# Nanobody design against a SUF system NifU family protein

The target is a SUF system NifU family Fe-S cluster assembly protein from Verrucomicrobiota, possibly a single domain of it. The site is a mostly helical surface mixing hydrophobic and charged side chains. All structures and binding outcomes here came from computational prediction, and none was measured.

Target sequence: MNSELKALYRDTLLKHSREPKNKRVLKDADAYFELKNPLCGDLITLYLKVSRRMVSEATFEAQCCSICMASASMLTEQITQSDIEGGIEFADSLIESLLQPGFSIATLENEDIQSLAGVKSFPSRIRCATLPWEAFKGAVSRLI

Starting nanobody: EVQLVESGGGLVQAGGSLRLSCVASGISISKGYMAWYRQPPGNERDWVATITPSRTFLADSVKGRFTVSRDNAKNTLYLQMNSLEPEDTATYYCWDYYHDIWGQGTLVTVSS

Here is the predicted structure of the unmutated complex.
Amino acid sequence: MNSELKALYRDTLLKHSREPKNKRVLKDADAYFELKNPLCGDLITLYLKVSRRMVSEATFEAQCCSICMASASMLTEQITQSDIEGGIEFADSLIESLLQPGFSIATLENEDIQSLAGVKSFPSRIRCATLPWEAFKGAVSRLI
Amino acid sequence: EVQLVESGGGLVQAGGSLRLSCVASGISISKGYMAWYRQPPGNERDWVATITPSRTFLADSVKGRFTVSRDNAKNTLYLQMNSLEPEDTATYYCWDYYHDIWGQGTLVTVSS
């Protein structure tokens, strides 16, 4: 990866961690799921509003590290206006990609999310990136 | 207490085979995300293989020679290593994603 591309990925992650999108409680959510990483204390609650099997709104609240904050922000943008099943497939693909340090995350069609690839080299940081996506799967499980 | 214990390492000649075991206690591996890593002498820990609830993945350097599997009844993760090469010499560790825990490792030495 050239230095210009590395700089872009760092800037993207920092922007999302400092100015997270959709960080708020959603009081009329159709489902929510709270998930804590007991090892580092990262805590996230993901809120979903669903219409006709589409995610019409996704928000979150969190007390977590900057990687988790950025990942949650990116998640809400990725899954809004996506069908629920497509969102689950994306989440599963992301988690599996981050657990394969030699596999390219570029096959996921989201340039912001590609900035999370750096965690692959640090097993202890992988769950910082994946925790919001686990919470999304949890929230979906509560819709039916 | 959650623990991972690797075993099955040892000295083997190039071209030989070994099966490593990682016995888990305090957690169930049946739906888990787990991985094998290895640390060659004097080098950083390298990823070898990952198992998820639905799939397995292998590093390019071991593809076709290694396989990863689990036995839910024994709560044990396996790494089958065939066609071993001297470059496979390393301490092999298993890792659990959910708990971020490592075993103590098992040494594999492949002699030429």

Numbering runs sequentially along each chain, without an antibody scheme, and mutations always refer to the binder. Initially, the binder's Tyr33, Trp95 and Tyr97 gathered around target Leu99, CDR2 faced target Glu96, and CDR3 reached target Ser124 and Arg127.

## Around target Leu99 and Arg127

The first variant combined T52I in CDR2 with Y98D in CDR3. Thr52 had only grazed target Glu96, while Tyr98 lay against target Arg127 and hydrogen-bonded to it through the backbone. Grafting both onto the starting design improved its predicted grip, and they were kept. The pose shifted: Ile52 met target Leu99, and Asp98 touched target Leu39 and formed a salt bridge with Arg127. Binder Lys31 and Tyr33 also gained Arg127 contacts, although binder Arg55 lost its bridge to target Glu96. Hydrophobic contact and charge pairing may both have helped.

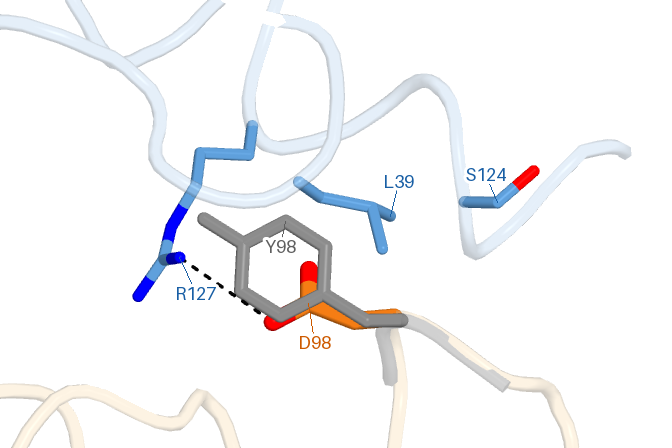
Y98D near target Leu39, Ser124 and Arg127, with the old binder laid onto the new pose, the old side chain gray, the new one orange and target residues blue. Throughout, dashed lines are the polar contacts of just the one model drawn; the text counts only contacts that most of the models share.

F57M changed a CDR2 ring that rested on target Ile95, Glu96 and Leu99. Against the best design so far, the computed outcome was a gain, and Met57 stayed. It retained the Glu96 and Leu99 contacts, and binder Arg55 recovered its salt bridge. A flexible side chain may have left that pair more room.

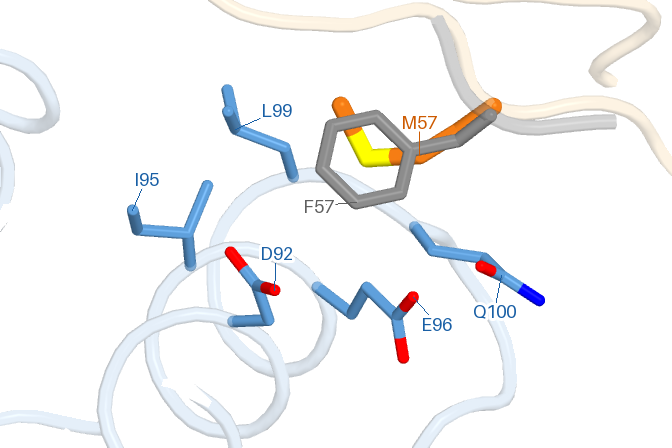
F57M beside target Ile95, Glu96 and Leu99.

Y33R and Y97R replaced two tyrosines on target Leu99. Tyr33, in CDR1, also touched target Arg127 and hydrogen-bonded to Thr130, while Tyr97 reached target Ile126. With both mutations, predicted binding went down sharply. No reliable pose emerged. Trading rings for positive charges near Arg127 plausibly harmed both packing and electrostatics.

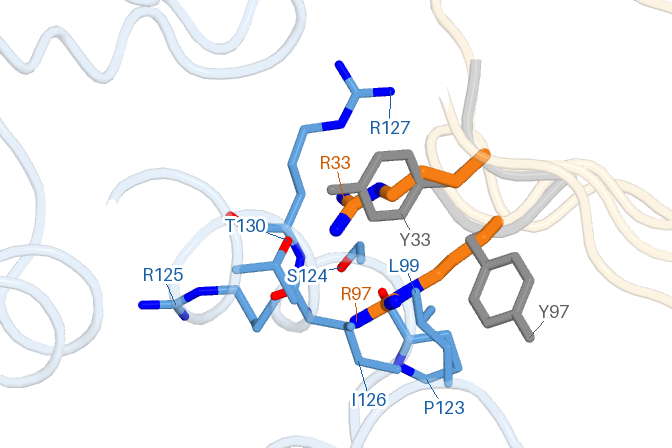
Y33R and Y97R overlaid on the earlier pose near target Leu99, Ile126 and Arg127.

Y33E alone put an acid in place of the ring spanning target Leu99, Arg127 and Thr130. Modelled binding was much weaker. The binder could not be placed with confidence, suggesting that a charge complementary to Arg127 was no substitute for the ring.

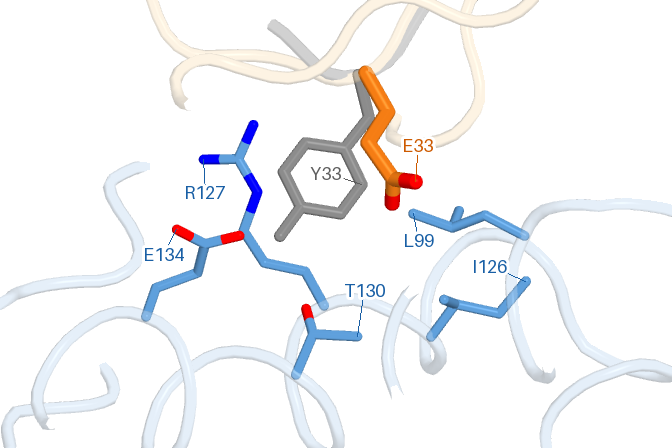
Y33E overlaid on the earlier pose near target Leu99, Arg127 and Thr130.

L58I and D98G altered a CDR2 residue with no consistent target contact and the aspartate paired with target Arg127. Carrying both, the binder was predicted to bind far worse than the best design so far. Its position was uncertain. Losing the salt bridge was the likelier cause, though this variant could not separate the mutations.

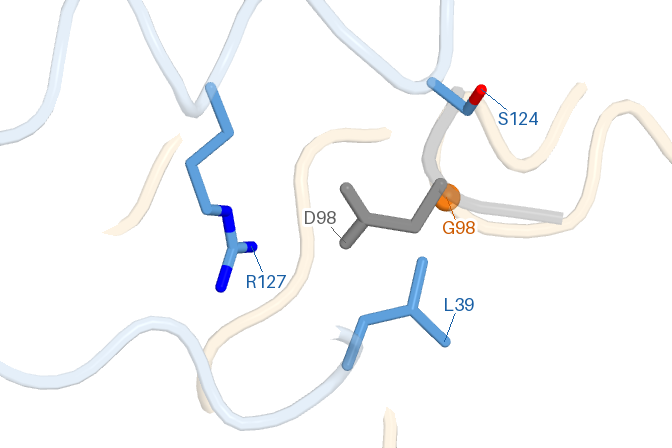
D98G overlaid on the earlier pose near target Leu39 and Arg127.

## Target Glu134 and the stretch from Pro123 to Arg127

L58I returned alongside S54I, which replaced a serine hydrogen-bonded to target Glu134. The pair left the predicted grip about unchanged and was not kept. Ile54 lay against target Glu134 and Lys137, perhaps offsetting the lost bond, while Ile58 made no lasting contact. This tolerance of L58I pointed to D98G as the cause of the previous loss.

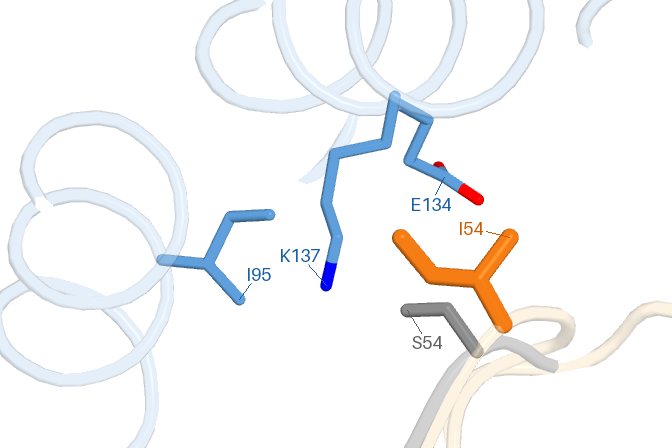
S54I beside target Glu134 and Lys137.

D98Y restored the original tyrosine where aspartate touched target Leu39 and Arg127. The computed outcome was a large loss against the best design so far. No dependable pose was found. Tyrosine had been accommodated at the start, so the rearranged interface had apparently come to rely on the salt bridge.

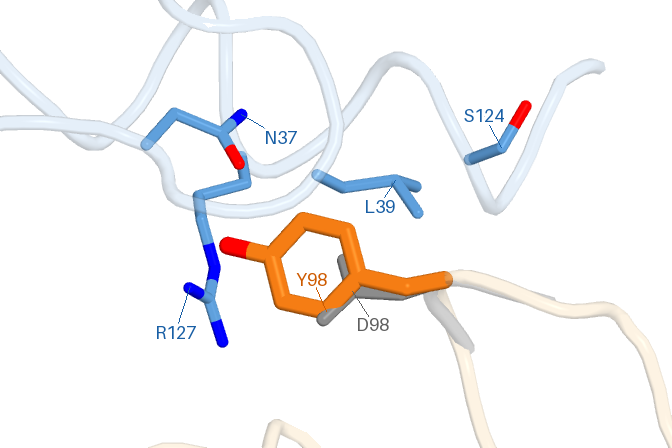
D98Y overlaid on the earlier pose near target Leu39 and Arg127.

D100E lengthened a CDR3 side chain that by then had no regular target contact. Predicted binding went up, and the mutation was carried forward. Glu100 touched target Pro123 and Ser124, hydrogen-bonding to the serine's backbone and side chain, and binder Tyr97 also reached Pro123. The extra methylene probably brought the same carboxylate within bonding distance.

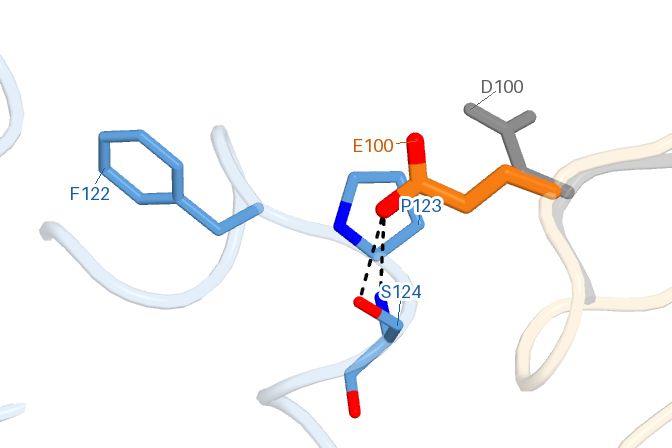
D100E beside target Pro123 and Ser124.

Y33H and Y97N put smaller polar residues in place of the tyrosines covering target Leu99, Pro123, Ile126 and Arg127. Binding was predicted to be much weaker. No trustworthy pose resulted, possibly because too little hydrophobic surface remained to cover Leu99.

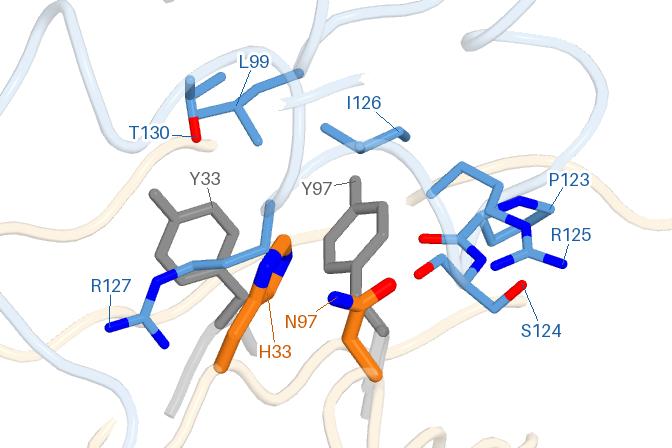
Y33H and Y97N near target Leu99, Pro123, Ile126 and Arg127.

## CDR2 and its neighbors across the target helices

I52M exchanged the branched side chain on target Leu99 for a longer one. The binder was predicted to bind far worse than the best design so far. Met52 still touched Leu99 and added target Ile95 and Glu134, while binder Tyr97 lost target Pro123. These contacts did not explain so large a drop, though isoleucine's compact shape may have fitted better.

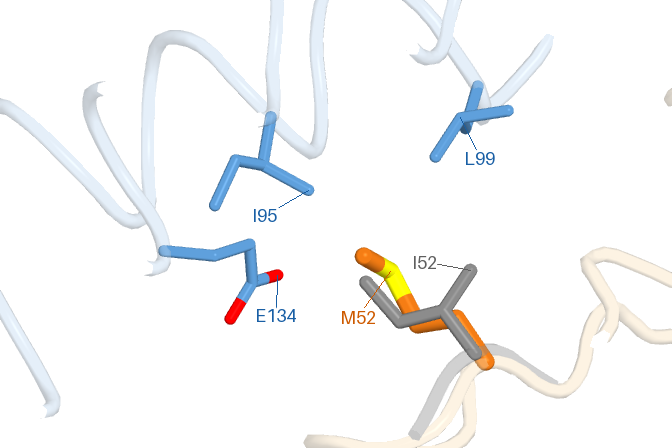
I52M beside target Ile95, Leu99 and Glu134.

R55Y and D98S changed two charged residues. Arg55 had bridged to target Asp92 and Glu96 while lying near the like-charged Lys137, and Asp98 had paired with target Arg127. Together, the mutations greatly loosened the modelled grip. The pose was unresolved. Given the other results at position 98, losing that acid could have been enough.

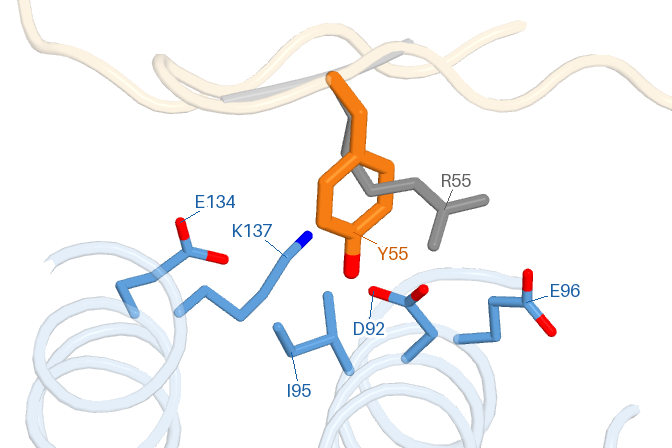
R55Y overlaid on the earlier pose near target Asp92, Glu96 and Lys137.

R55W replaced the same bridging arginine, while Y97F removed the hydroxyl from the ring on target Leu99, Pro123 and Ile126. The predicted outcome was a loss relative to the best design so far. Phe97 kept the tyrosine's contacts, including its backbone bond to target Ser124. Trp55 lay against target Asp92, Ile95 and Glu96 without salt bridges, making it the likelier, but unconfirmed, cause.

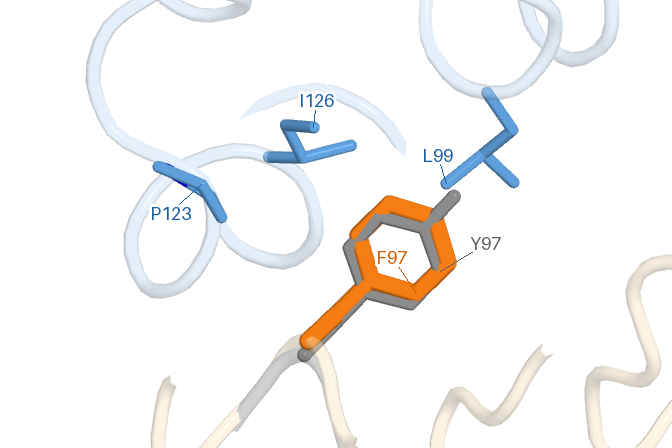
Y97F beside target Leu99, Pro123 and Ile126.

G32A changed a CDR1 glycine that only brushed target Arg127, and R55N shortened and neutralized the arginine near target Asp92, Glu96 and Lys137. Computed binding went up, and both were kept. Ala32 remained peripheral. Asn55 hydrogen-bonded to Asp92 and Lys137 and touched target Ile95, while binder Tyr33 gained target Glu134 and binder Thr50 met target Leu99. A neutral amide may suit these mixed charges by avoiding repulsion from Lys137, although alanine could also have steadied CDR1.

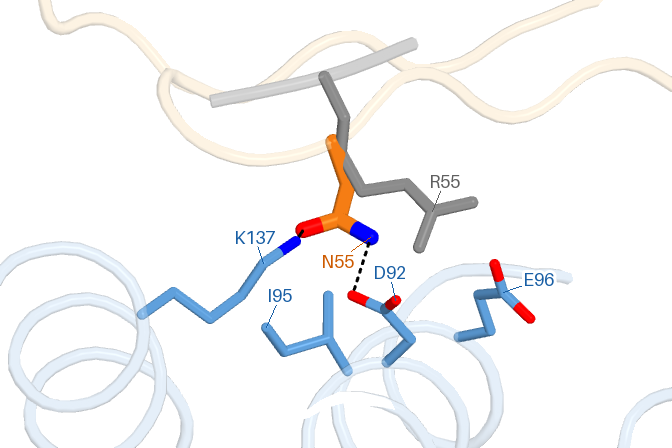
R55N among target Asp92, Ile95, Glu96 and Lys137.

## The Arg127 and Leu99 contacts

D98Y was tried on this updated design, again replacing the acid beside target Leu39 and Arg127. Predicted binding was much weaker. No convincing pose appeared, suggesting that the contacts gained elsewhere could not replace the salt bridge.

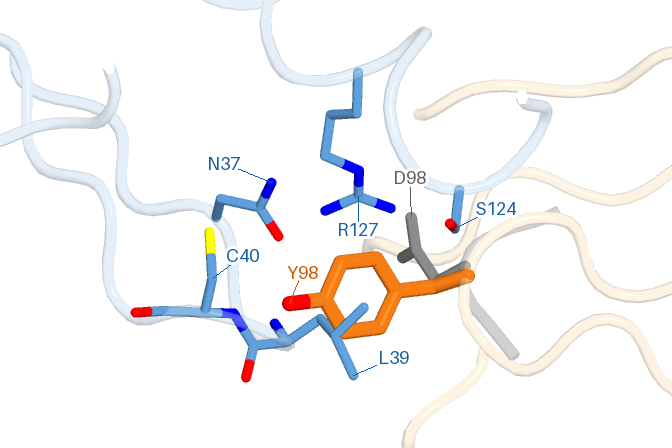
D98Y overlaid on the earlier pose near target Leu39, Ser124 and Arg127.

Y33Q and T50N introduced amides at two positions touching target Leu99, where Tyr33 also hydrogen-bonded to target Thr130 and Glu134. The binder was expected to bind far worse than the best design so far. Its placement was unreliable. Losing the ring fitted the other results at position 33, but T50N may have contributed.

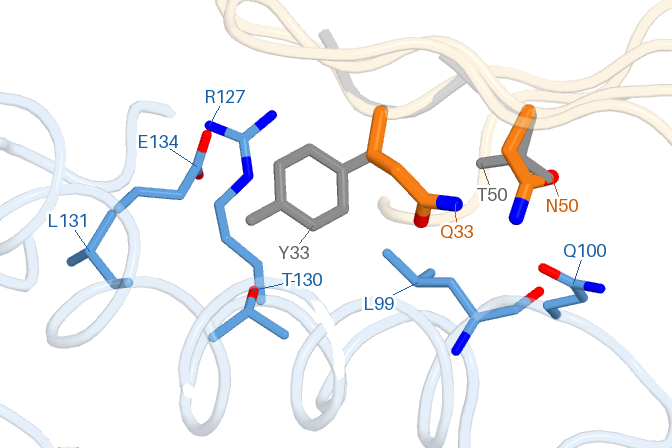
Y33Q and T50N overlaid on the earlier pose near target Leu99, Thr130 and Glu134.

M57F and D98Y reverted the methionine on target Glu96 and Leu99 and the aspartate on target Arg127. Making both greatly loosened the predicted grip. The binder adopted a different pose, with Phe57 against target Lys137, Gly138 and Ser141, and Tyr98 hydrogen-bonded to target Arg53 and Glu85. Asp98 had probably helped fix its orientation.

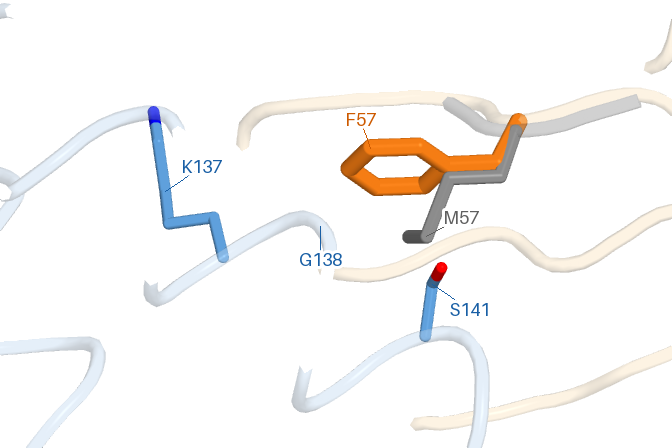
M57F near target Lys137, Gly138 and Ser141, with the old binder laid onto the new pose.

## What this target wants

The best design overall carried G32A, T52I, R55N, F57M, Y98D and D100E. It was predicted to bind far better than the starting nanobody, with a confidently modelled interface.

Final nanobody: EVQLVESGGGLVQAGGSLRLSCVASGISISKAYMAWYRQPPGNERDWVATIIPSNTMLADSVKGRFTVSRDNAKNTLYLQMNSLEPEDTATYYCWDYDHEIWGQGTLVTVSS

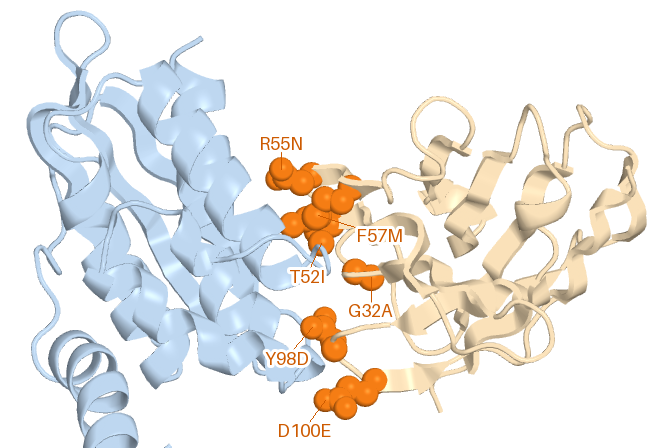
The final complex, with the target pale blue, the binder pale orange and side chains that differ from the start as orange spheres.

The predictions favored hydrophobic cover for target Leu99, supplied by binder Tyr33, Ile52, Met57 and an aromatic ring at 97. Around that core, they favored well-placed polar partners: Tyr33's hydroxyl for target Thr130 and Glu134, Asp98 for target Arg127, and the longer Glu100 for target Ser124. Asn55 appeared to suit the gap between target Asp92 and Lys137, though it was only tested together with Ala32. Binder positions 54 and 58 tolerated isoleucine as a pair.

The predictions argued against removing the acid at binder position 98, replacing the tyrosine at 33, or putting methionine at 52. On weaker evidence from combined mutations, they also disfavored arginine or asparagine at 97 and bulky aromatics at 55.